# Side-chain swaps in a minibinder against an Acidobacteriota peptidase-domain protein

The target is a peptidase S24/S26A/S26B/S26C domain-containing protein from an Acidobacteriota bacterium.

Target sequence: MTESIDATTMIIDLLGRGHAVRFRAAGDSMHPLVRDNDYLHVEPAAKLRIRRGDVVLTLAPRGLTAHRVMNWDDATLVTRGDNQRLHDTPVVRAHVLGVVTHAERNGSRRRVRRATLTLALRRAYARACLLLGAITSCFFGF

Starting minibinder: MSKIAIAALPNPDGSEAEPFFDITEYDISSLKDRIKAIKKFVKDNSHLSDSTPASIVFEGTLVRTSKKGLKELVKKLEAKL

Computed backbone of the complex, before any changes:
Amino acid sequence: MTESIDATTMIIDLLGRGHAVRFRAAGDSMHPLVRDNDYLHVEPAAKLRIRRGDVVLTLAPRGLTAHRVMNWDDATLVTRGDNQRLHDTPVVRAHVLGVVTHAERNGSRRRVRRATLTLALRRAYARACLLLGAITSCFFGF
Amino acid sequence: MSKIAIAALPNPDGSEAEPFFDITEYDISSLKDRIKAIKKFVKDNSHLSDSTPASIVFEGTLVRTSKKGLKELVKKLEAKL
Repeated sequence: MTESIDATTMIIDLLGRGHAVRFRAAGDSMHPLVRDNDYLHVEPAAKLRIRRGDVVLTLAPRGLTAHRVMNWDDATLVTRGDNQRLHDTPVVRAHVLGVVTHAERNGSRRRVRRATLTLALRRAYARACLLLGAITSCFFGF
Repeated sequence: MSKIAIAALPNPDGSEAEPFFDITEYDISSLKDRIKAIKKFVKDNSHLSDSTPASIVFEGTLVRTSKKGLKELVKKLEAKL
């Protein structure tokens, strides 16, 4: 997920000061639960306990990333985009800015926290659609 | 070509809803475009009070202000035209 430098600066500042934010997401790494141009609702990391299956907003060299927590160890998180096969490079806990609670599309909010079971079902559905070759029923982002 | 980010802390009338800053980006290429973006933000948030907390990234610097402060910024920028 990529934002402008100005939006990134503002998001970091507001979350760091304890304010929740809403901003437009870019990219497909969290498809299908989060889609390009959805709005993300993010709570400051200090306000919520981070657990496996949460979606965390982190600062990486290429900008902000919103990916799901797969594993947890002492000082780092292992994250992965829902639409990706490989885990990310482990993320230092200090780089976690916030927890994505909801994705908003067309005015409707969807919960994205602790969706590990939902993720497995969505990945299985996406794979089944690809294997069946159905264009009209499952295409667009899978 | 540049972008600016502007945010305000909206509160629904008569609501105890948890507040959040709603962040909007605008594409700008000139001082006139920057003025237009700030004006559009203020117009789109006409329902919010002048004291509503706001933030803007302006000339590479984050500025914490209010809706009133954004209106005052527009006046200052227009004077430079």

Every structure and binding outcome here is predicted by computer, not measured.

1. The first mutant changes isoleucine 4 to threonine and isoleucine 56 to valine, in binder strands 1 and 3. The old side chains only graze the target's Asp6 and Met10, respectively. The predicted bond is far weaker than in the starting design, which remains the current lead. No reliable pose emerges. Such faint contacts hardly explain the loss, so the isoleucines may support the binder's own fold.

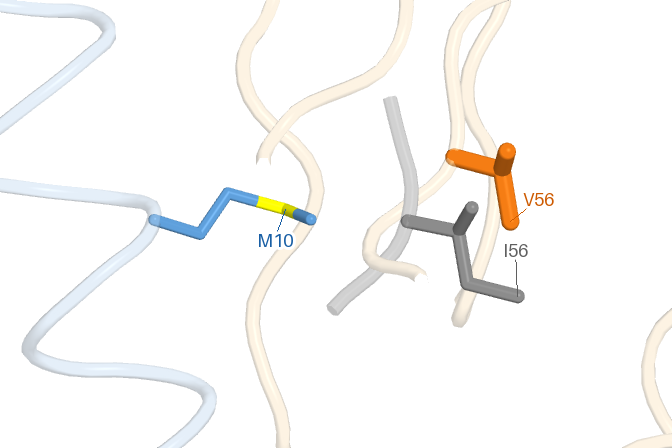
Isoleucine 56 to valine, laid onto the earlier pose near target Met10, with the old side chain gray, the new one orange and target residues blue. The close-ups each come from a single predicted structure, whose polar contacts are dashed; the description keeps to bonds found in a majority of the models.

2. Arginine 64 to lysine alters a strand 4 residue that rests against the target's Arg17, positive charge beside positive charge. The swap is predicted to weaken binding and is dropped. Lysine keeps both the contact and the likely repulsion, while the binder's Ile23 loses touch with target Phe23. The cause of the decline is unclear.

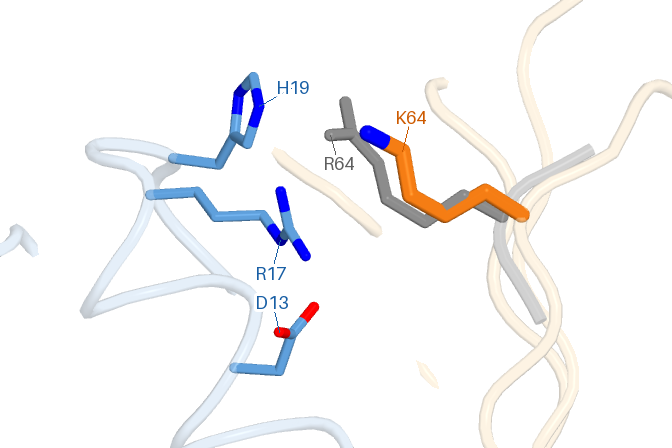
Arginine 64 to lysine, with target Asp13, Arg17 and His19.

3. Phenylalanine 20 to methionine falls in strand 2, where the ring lies against the target's Ala20, Val21, Arg22 and His41. The modelled interface binds better, and this mutant becomes the current lead. Methionine touches the same residues. Its flexible chain may settle more comfortably among them, though the contacts alone don't show why it gains.

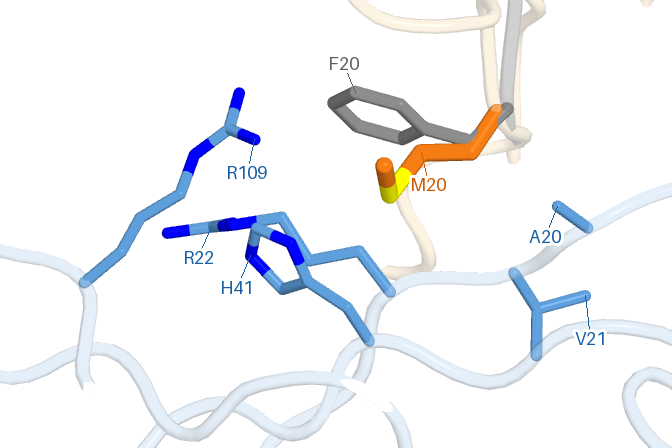
Phenylalanine 20 to methionine, with target Ala20, Val21, Arg22 and His41.

4. Leucine 62 to lysine replaces a strand 4 side chain that leans on Asp13 of the target's helix. The computed bond is much weaker than in the current lead, so leucine stays. Lysine does form a salt bridge with Asp13, but binder Ile23 slips off target Phe23. Perhaps holding a charge near the helix's greasy face costs more than the bridge repays.

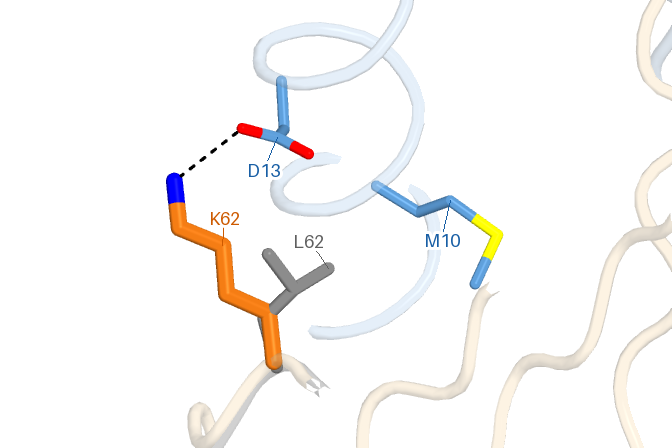
Leucine 62 to lysine, with target Met10 and Asp13.

5. Isoleucine 23 to alanine shortens a strand 2 residue nestled among the target's Met10, Ile11, Val21 and Phe23, its backbone hydrogen-bonded to Arg22. This sharply weakens predicted binding, and the lead is unchanged. The backbone bond survives, but all the side-chain packing goes. A methyl group is probably too small to fill this hydrophobic pocket between helix and strand.

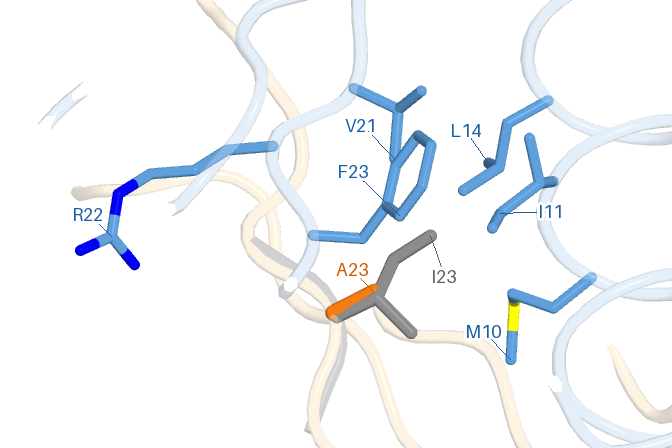
Isoleucine 23 to alanine, with target Met10, Ile11, Val21, Arg22 and Phe23.

6. This mutant combines phenylalanine 21 to methionine, aspartate 22 to glutamate and serine 55 to alanine. Phe21 touches target Leu14 and His19 and pairs its backbone with Ala20 and Arg22. Asp22 forms a salt bridge with target Arg22, and Ser55 meets target Met10. The interface is expected to bind far worse, and the swaps are discarded. There is no dependable pose. Disturbing the paired strand could be responsible, but no single swap can be blamed.

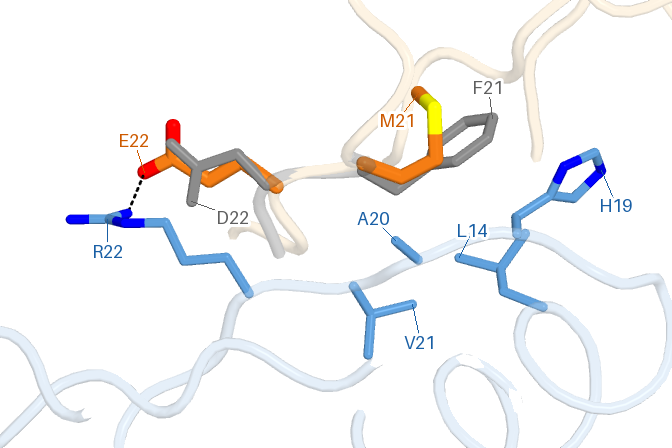
Phenylalanine 21 to methionine and aspartate 22 to glutamate, with target Leu14, His19, Ala20 and Arg22.

7. Lysine 3 to histidine comes with alanine 17 to methionine. Lys3, in strand 1, brushes the target's Ser4 and Asp6, while Ala17 sits in a loop with no lasting target contact. The predicted bond is far weaker than in the current lead, which stands. The mutant finds no convincing placement, a result the sparse original contacts don't explain.

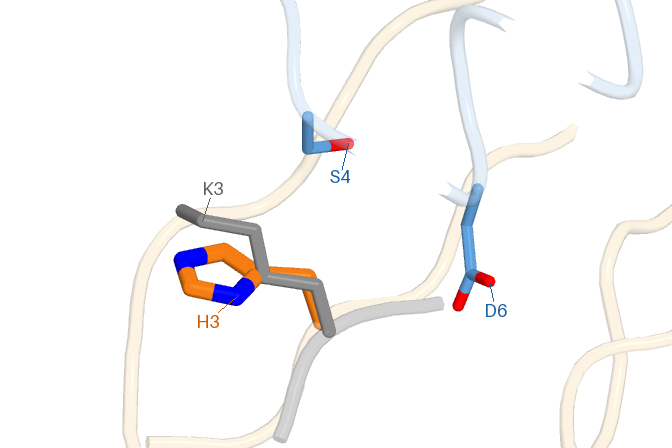
Lysine 3 to histidine, laid onto the earlier pose beside target Ser4 and Asp6.

8. Serine 55 to alanine is paired with arginine 64 to tyrosine. Ser55 touches target Met10, and Arg64 bridges to target Asp13 while crowding the like-charged Arg17. Together they strengthen predicted binding, and both enter the current lead. Tyr64 lies on target Leu14 and hydrogen-bonds to His19, while Ala55 skims Met10 and Leu14. Binder Leu62 also reaches those two, although backbone bonds from binder Glu59 and Gly60 to target Asp6 disappear. Less repulsion and more hydrophobic cover plausibly help, but the credit belongs to the pair.

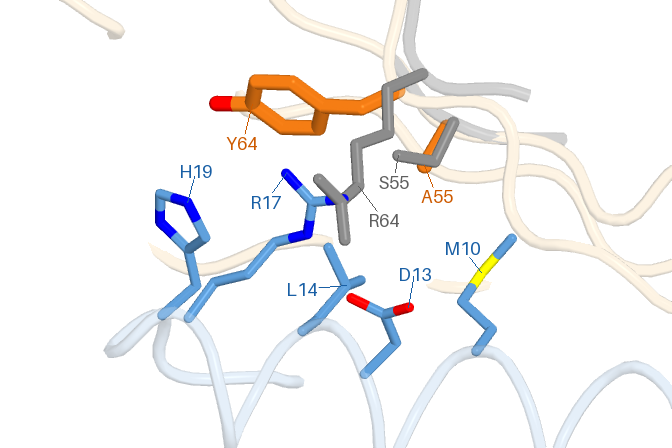
Arginine 64 to tyrosine and serine 55 to alanine, with target Met10, Asp13, Leu14, Arg17 and His19.

9. Leucine 62 to alanine trims a side chain now touching the target's Met10, Asp13 and Leu14. The modelled interface binds about the same, and the lead keeps leucine. Alanine retains only Asp13, but binder Ile23 picks up target Leu14, and Tyr64 shifts its hydrogen bond from target His19 to Asp13. Neighbors seem to compensate, suggesting that lysine's earlier trouble went beyond losing leucine.

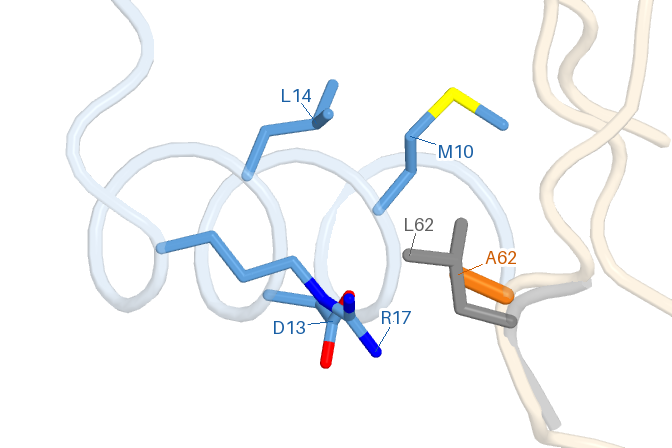
Leucine 62 to alanine, with target Met10, Asp13, Leu14 and Arg17.

10. Here the swaps are methionine 20 to phenylalanine, alanine 55 to valine and valine 57 to alanine. Met20 covers target Ala20, Val21, Arg22 and His41. In strand 3, Ala55 grazes target Met10 and Leu14, and Val57 meets Asp6, Thr9 and Met10. The computed bond is about as strong as in the current lead, which is retained. Phe20 keeps methionine's partners, Val55 presses on Met10, and Ala57 holds only Asp6. Gains and losses may cancel.

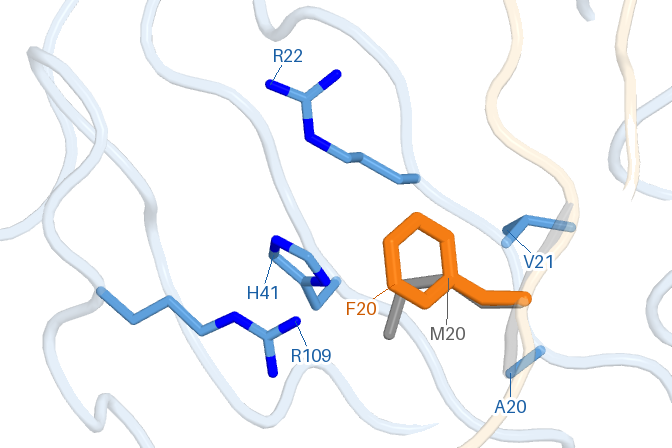
Methionine 20 to phenylalanine, with target Ala20, Val21, Arg22 and His41.

11. Isoleucine 23 to glutamate changes the residue seated among the target's Met10, Ile11, Val21 and Phe23. The predicted effect is a severe weakening, so isoleucine stays. No trustworthy pose remains. Burying a carboxylate among oily side chains is costly, and with the alanine result this suggests that the pocket needs both bulk and hydrophobicity.

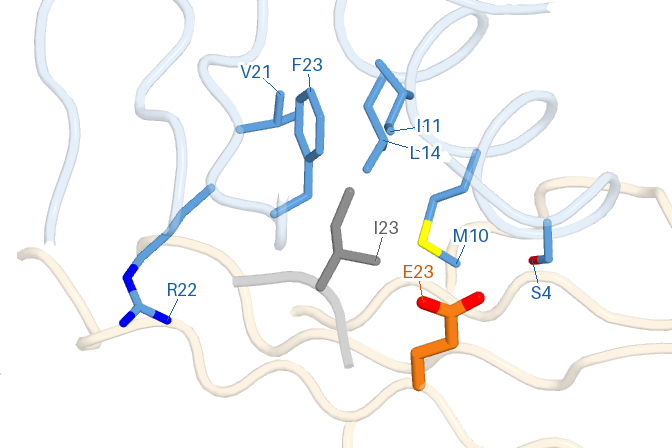
Isoleucine 23 to glutamate, laid onto the earlier pose among target Met10, Ile11, Val21 and Phe23.

12. Alanine 5 to methionine accompanies phenylalanine 21 to asparagine. Ala5, in strand 1, sits against the target's Asp6, Ala7 and Met10, and Phe21 covers target Leu14 and His19. The interface is predicted to bind far worse, and neither swap is kept. The complex has no reliable arrangement. Crowding at position 5 or loss of the ring could each explain it. Both mutants lacking Phe21 fare badly, but both carry other changes.

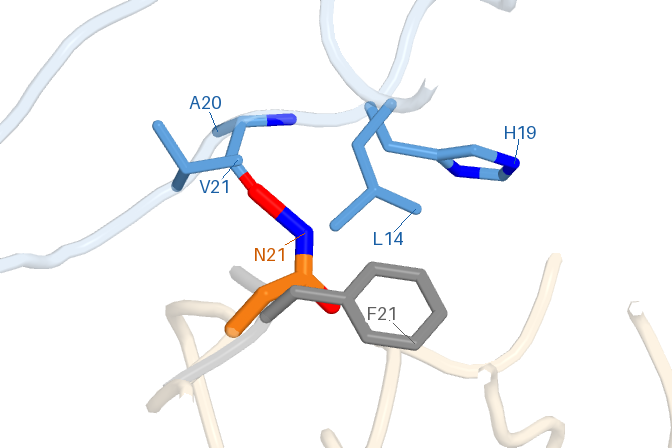
Phenylalanine 21 to asparagine, with target Leu14, His19, Ala20 and Val21.

13. Alanine 7 to glutamate alters a small strand 1 residue that touches the target's Met10. The expected bond is much weaker than in the current lead, and the swap is rejected. The prediction offers no credible pose. A long, charged side chain probably fits poorly in the close quarters beside that methionine.

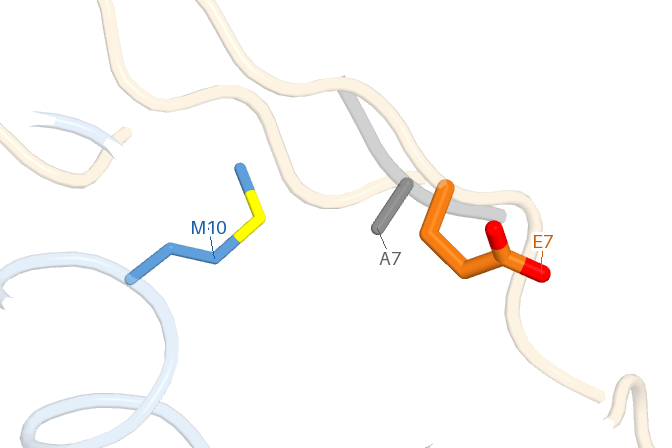
Alanine 7 to glutamate, laid onto the earlier pose next to target Met10.

14. Alanine 5 to leucine enlarges the residue facing the target's Asp6, Ala7 and Met10. This greatly weakens modelled binding, so alanine stays. Leucine keeps Ala7 and Met10 but loses Asp6. Binder Lys3 and Glu25 let go of target Ser4, and Ile23 loses target Ile11, although Glu25 gains a salt bridge to target Arg24. The added bulk likely wedges the helix away.

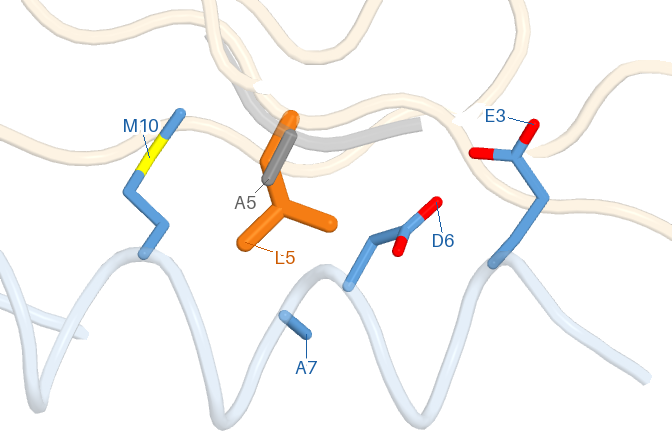
Alanine 5 to leucine, with target Asp6, Ala7 and Met10.

15. Valine 57 to serine changes the strand 3 residue lying on the target's Asp6, Thr9 and Met10. The computed interface binds better, making this the current lead. Serine gives up Thr9 and Met10 but hydrogen-bonds to Asp6, as does the backbone of binder Phe58. Farther off, binder Glu18 gains a salt bridge with target Lys47. A small hydroxyl probably suits the aspartate better than valine's methyl groups do.

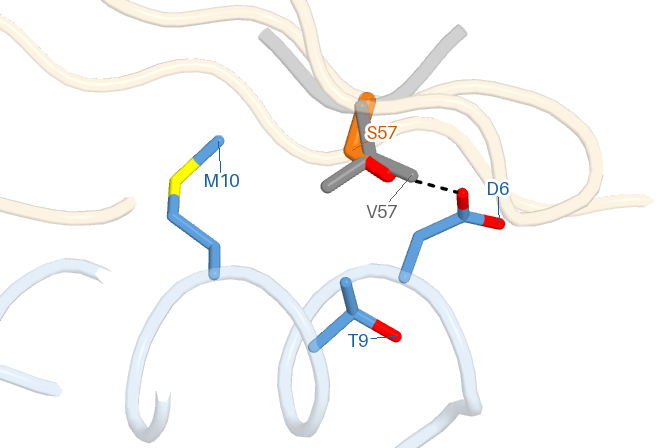
Valine 57 to serine, with target Asp6, Thr9 and Met10.

16. This mutant takes glutamate 25 to tyrosine, alanine 55 to leucine and serine 57 to glutamate. Glu25 hydrogen-bonds to target Ser4 and touches Ala7, Ala55 meets target Met10, and Ser57 bonds to target Asp6. The predicted bond is far weaker than in the current lead, which carries on. New target contacts abound: Tyr25 reaches Phe23, Arg24 and Tyr39, Leu55 adds Leu14, and Glu57 bonds to Thr9. Yet the replaced residues' bonds to Ser4 and Asp6 vanish, and binder Ala5 loses target Asp6 and Met10. The larger side chains may jointly displace the helix.

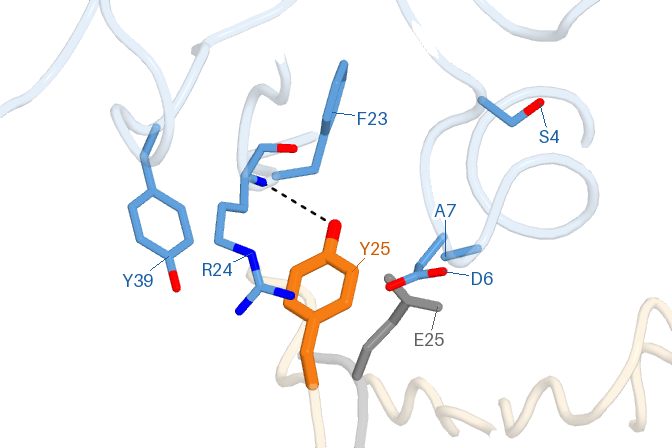
Glutamate 25 to tyrosine, with target Ser4, Ala7, Phe23, Arg24 and Tyr39.

17. Alanine 7 to glycine joins proline 10 to glutamine and threonine 24 to glutamine. Ala7 now only skims target Met10, and neither Pro10 in strand 1 nor Thr24 in strand 2 holds a consistent target contact. The combination strengthens predicted binding and becomes the current lead. Gln24 rests on target Tyr39 and hydrogen-bonds to it, and binder Ile23 gains target Leu14. Gly7 still skims Met10, while Gln10 stays clear of the target. Glutamine's longer reach at 24 is an appealing explanation, but it is never tested alone.

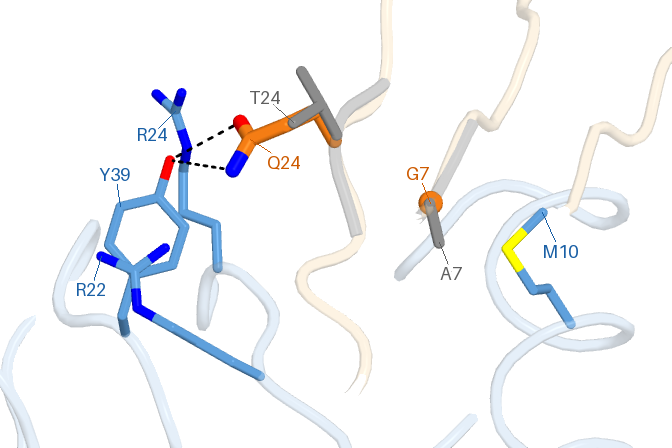
Threonine 24 to glutamine and alanine 7 to glycine, with target Met10, Arg22, Arg24 and Tyr39.

18. Lysine 3 to leucine comes with phenylalanine 58 to methionine and tyrosine 64 to methionine. Lys3 touches target Ser4, and the Phe58 backbone bonds to target Asp6. Tyr64 lies across the target's Asp13, Leu14 and Arg17, hydrogen-bonding to both charged residues. The modelled interface binds far worse, and all three swaps are dropped. Leu3 keeps Ser4, Met58 only grazes Asp6, and Met64 touches Leu14 and Arg17 without bonding. The missing hydrogen bonds probably contribute, though the swaps can't be separated.

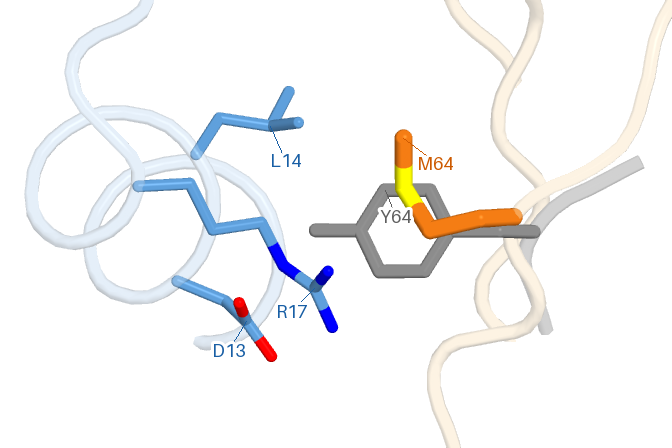
Tyrosine 64 to methionine, with target Asp13, Leu14 and Arg17.

The best design overall is mutant 17, which has a confidently modelled interface and is predicted to bind far better than the start. It carries Gly7, Gln10, Met20, Gln24, Ala55, Ser57 and Tyr64.

Final sequence: MSKIAIGALQNPDGSEAEPMFDIQEYDISSLKDRIKAIKKFVKDNSHLSDSTPAAISFEGTLVYTSKKGLKELVKKLEAKL

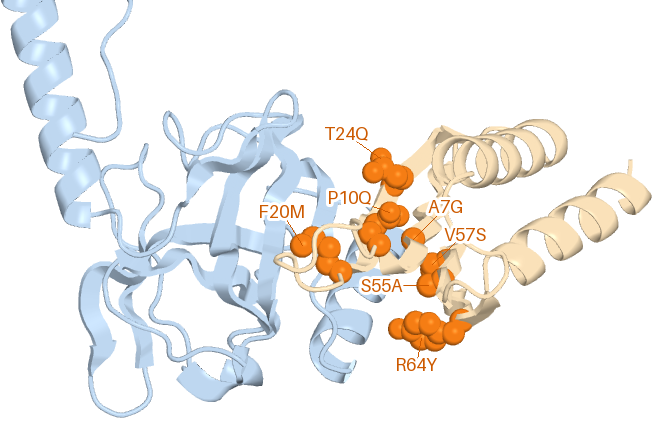
The whole final complex, with the target pale blue, the binder pale orange and side chains that differ from the start as orange spheres.

The predictions favor a binder that pairs its second strand with the target's Ala20 to Arg22 stretch and lays its sheet against the neighboring helix. Binder position 23 needs a substantial hydrophobic side chain, here isoleucine, among target Met10, Ile11, Leu14 and Val21. Beside it, methionine is preferred at 20, and Phe21 and the salt-bridging Asp22 look worth keeping, though neither is changed alone.

Around that core, the models favor small residues at binder positions 5 and 7, and serine at 57 to meet target Asp6. With less certainty, since the swaps come in groups, they favor alanine at 55, glutamine at 24 reaching target Tyr39, and tyrosine at 64, offering a ring to target Leu14 and a hydroxyl to Asp13 and Arg17. They disfavor charge at binder positions 7, 23 and 62, lysine at 64, extra bulk at 5 and a cavity at 23, even where a swap brings a new salt bridge.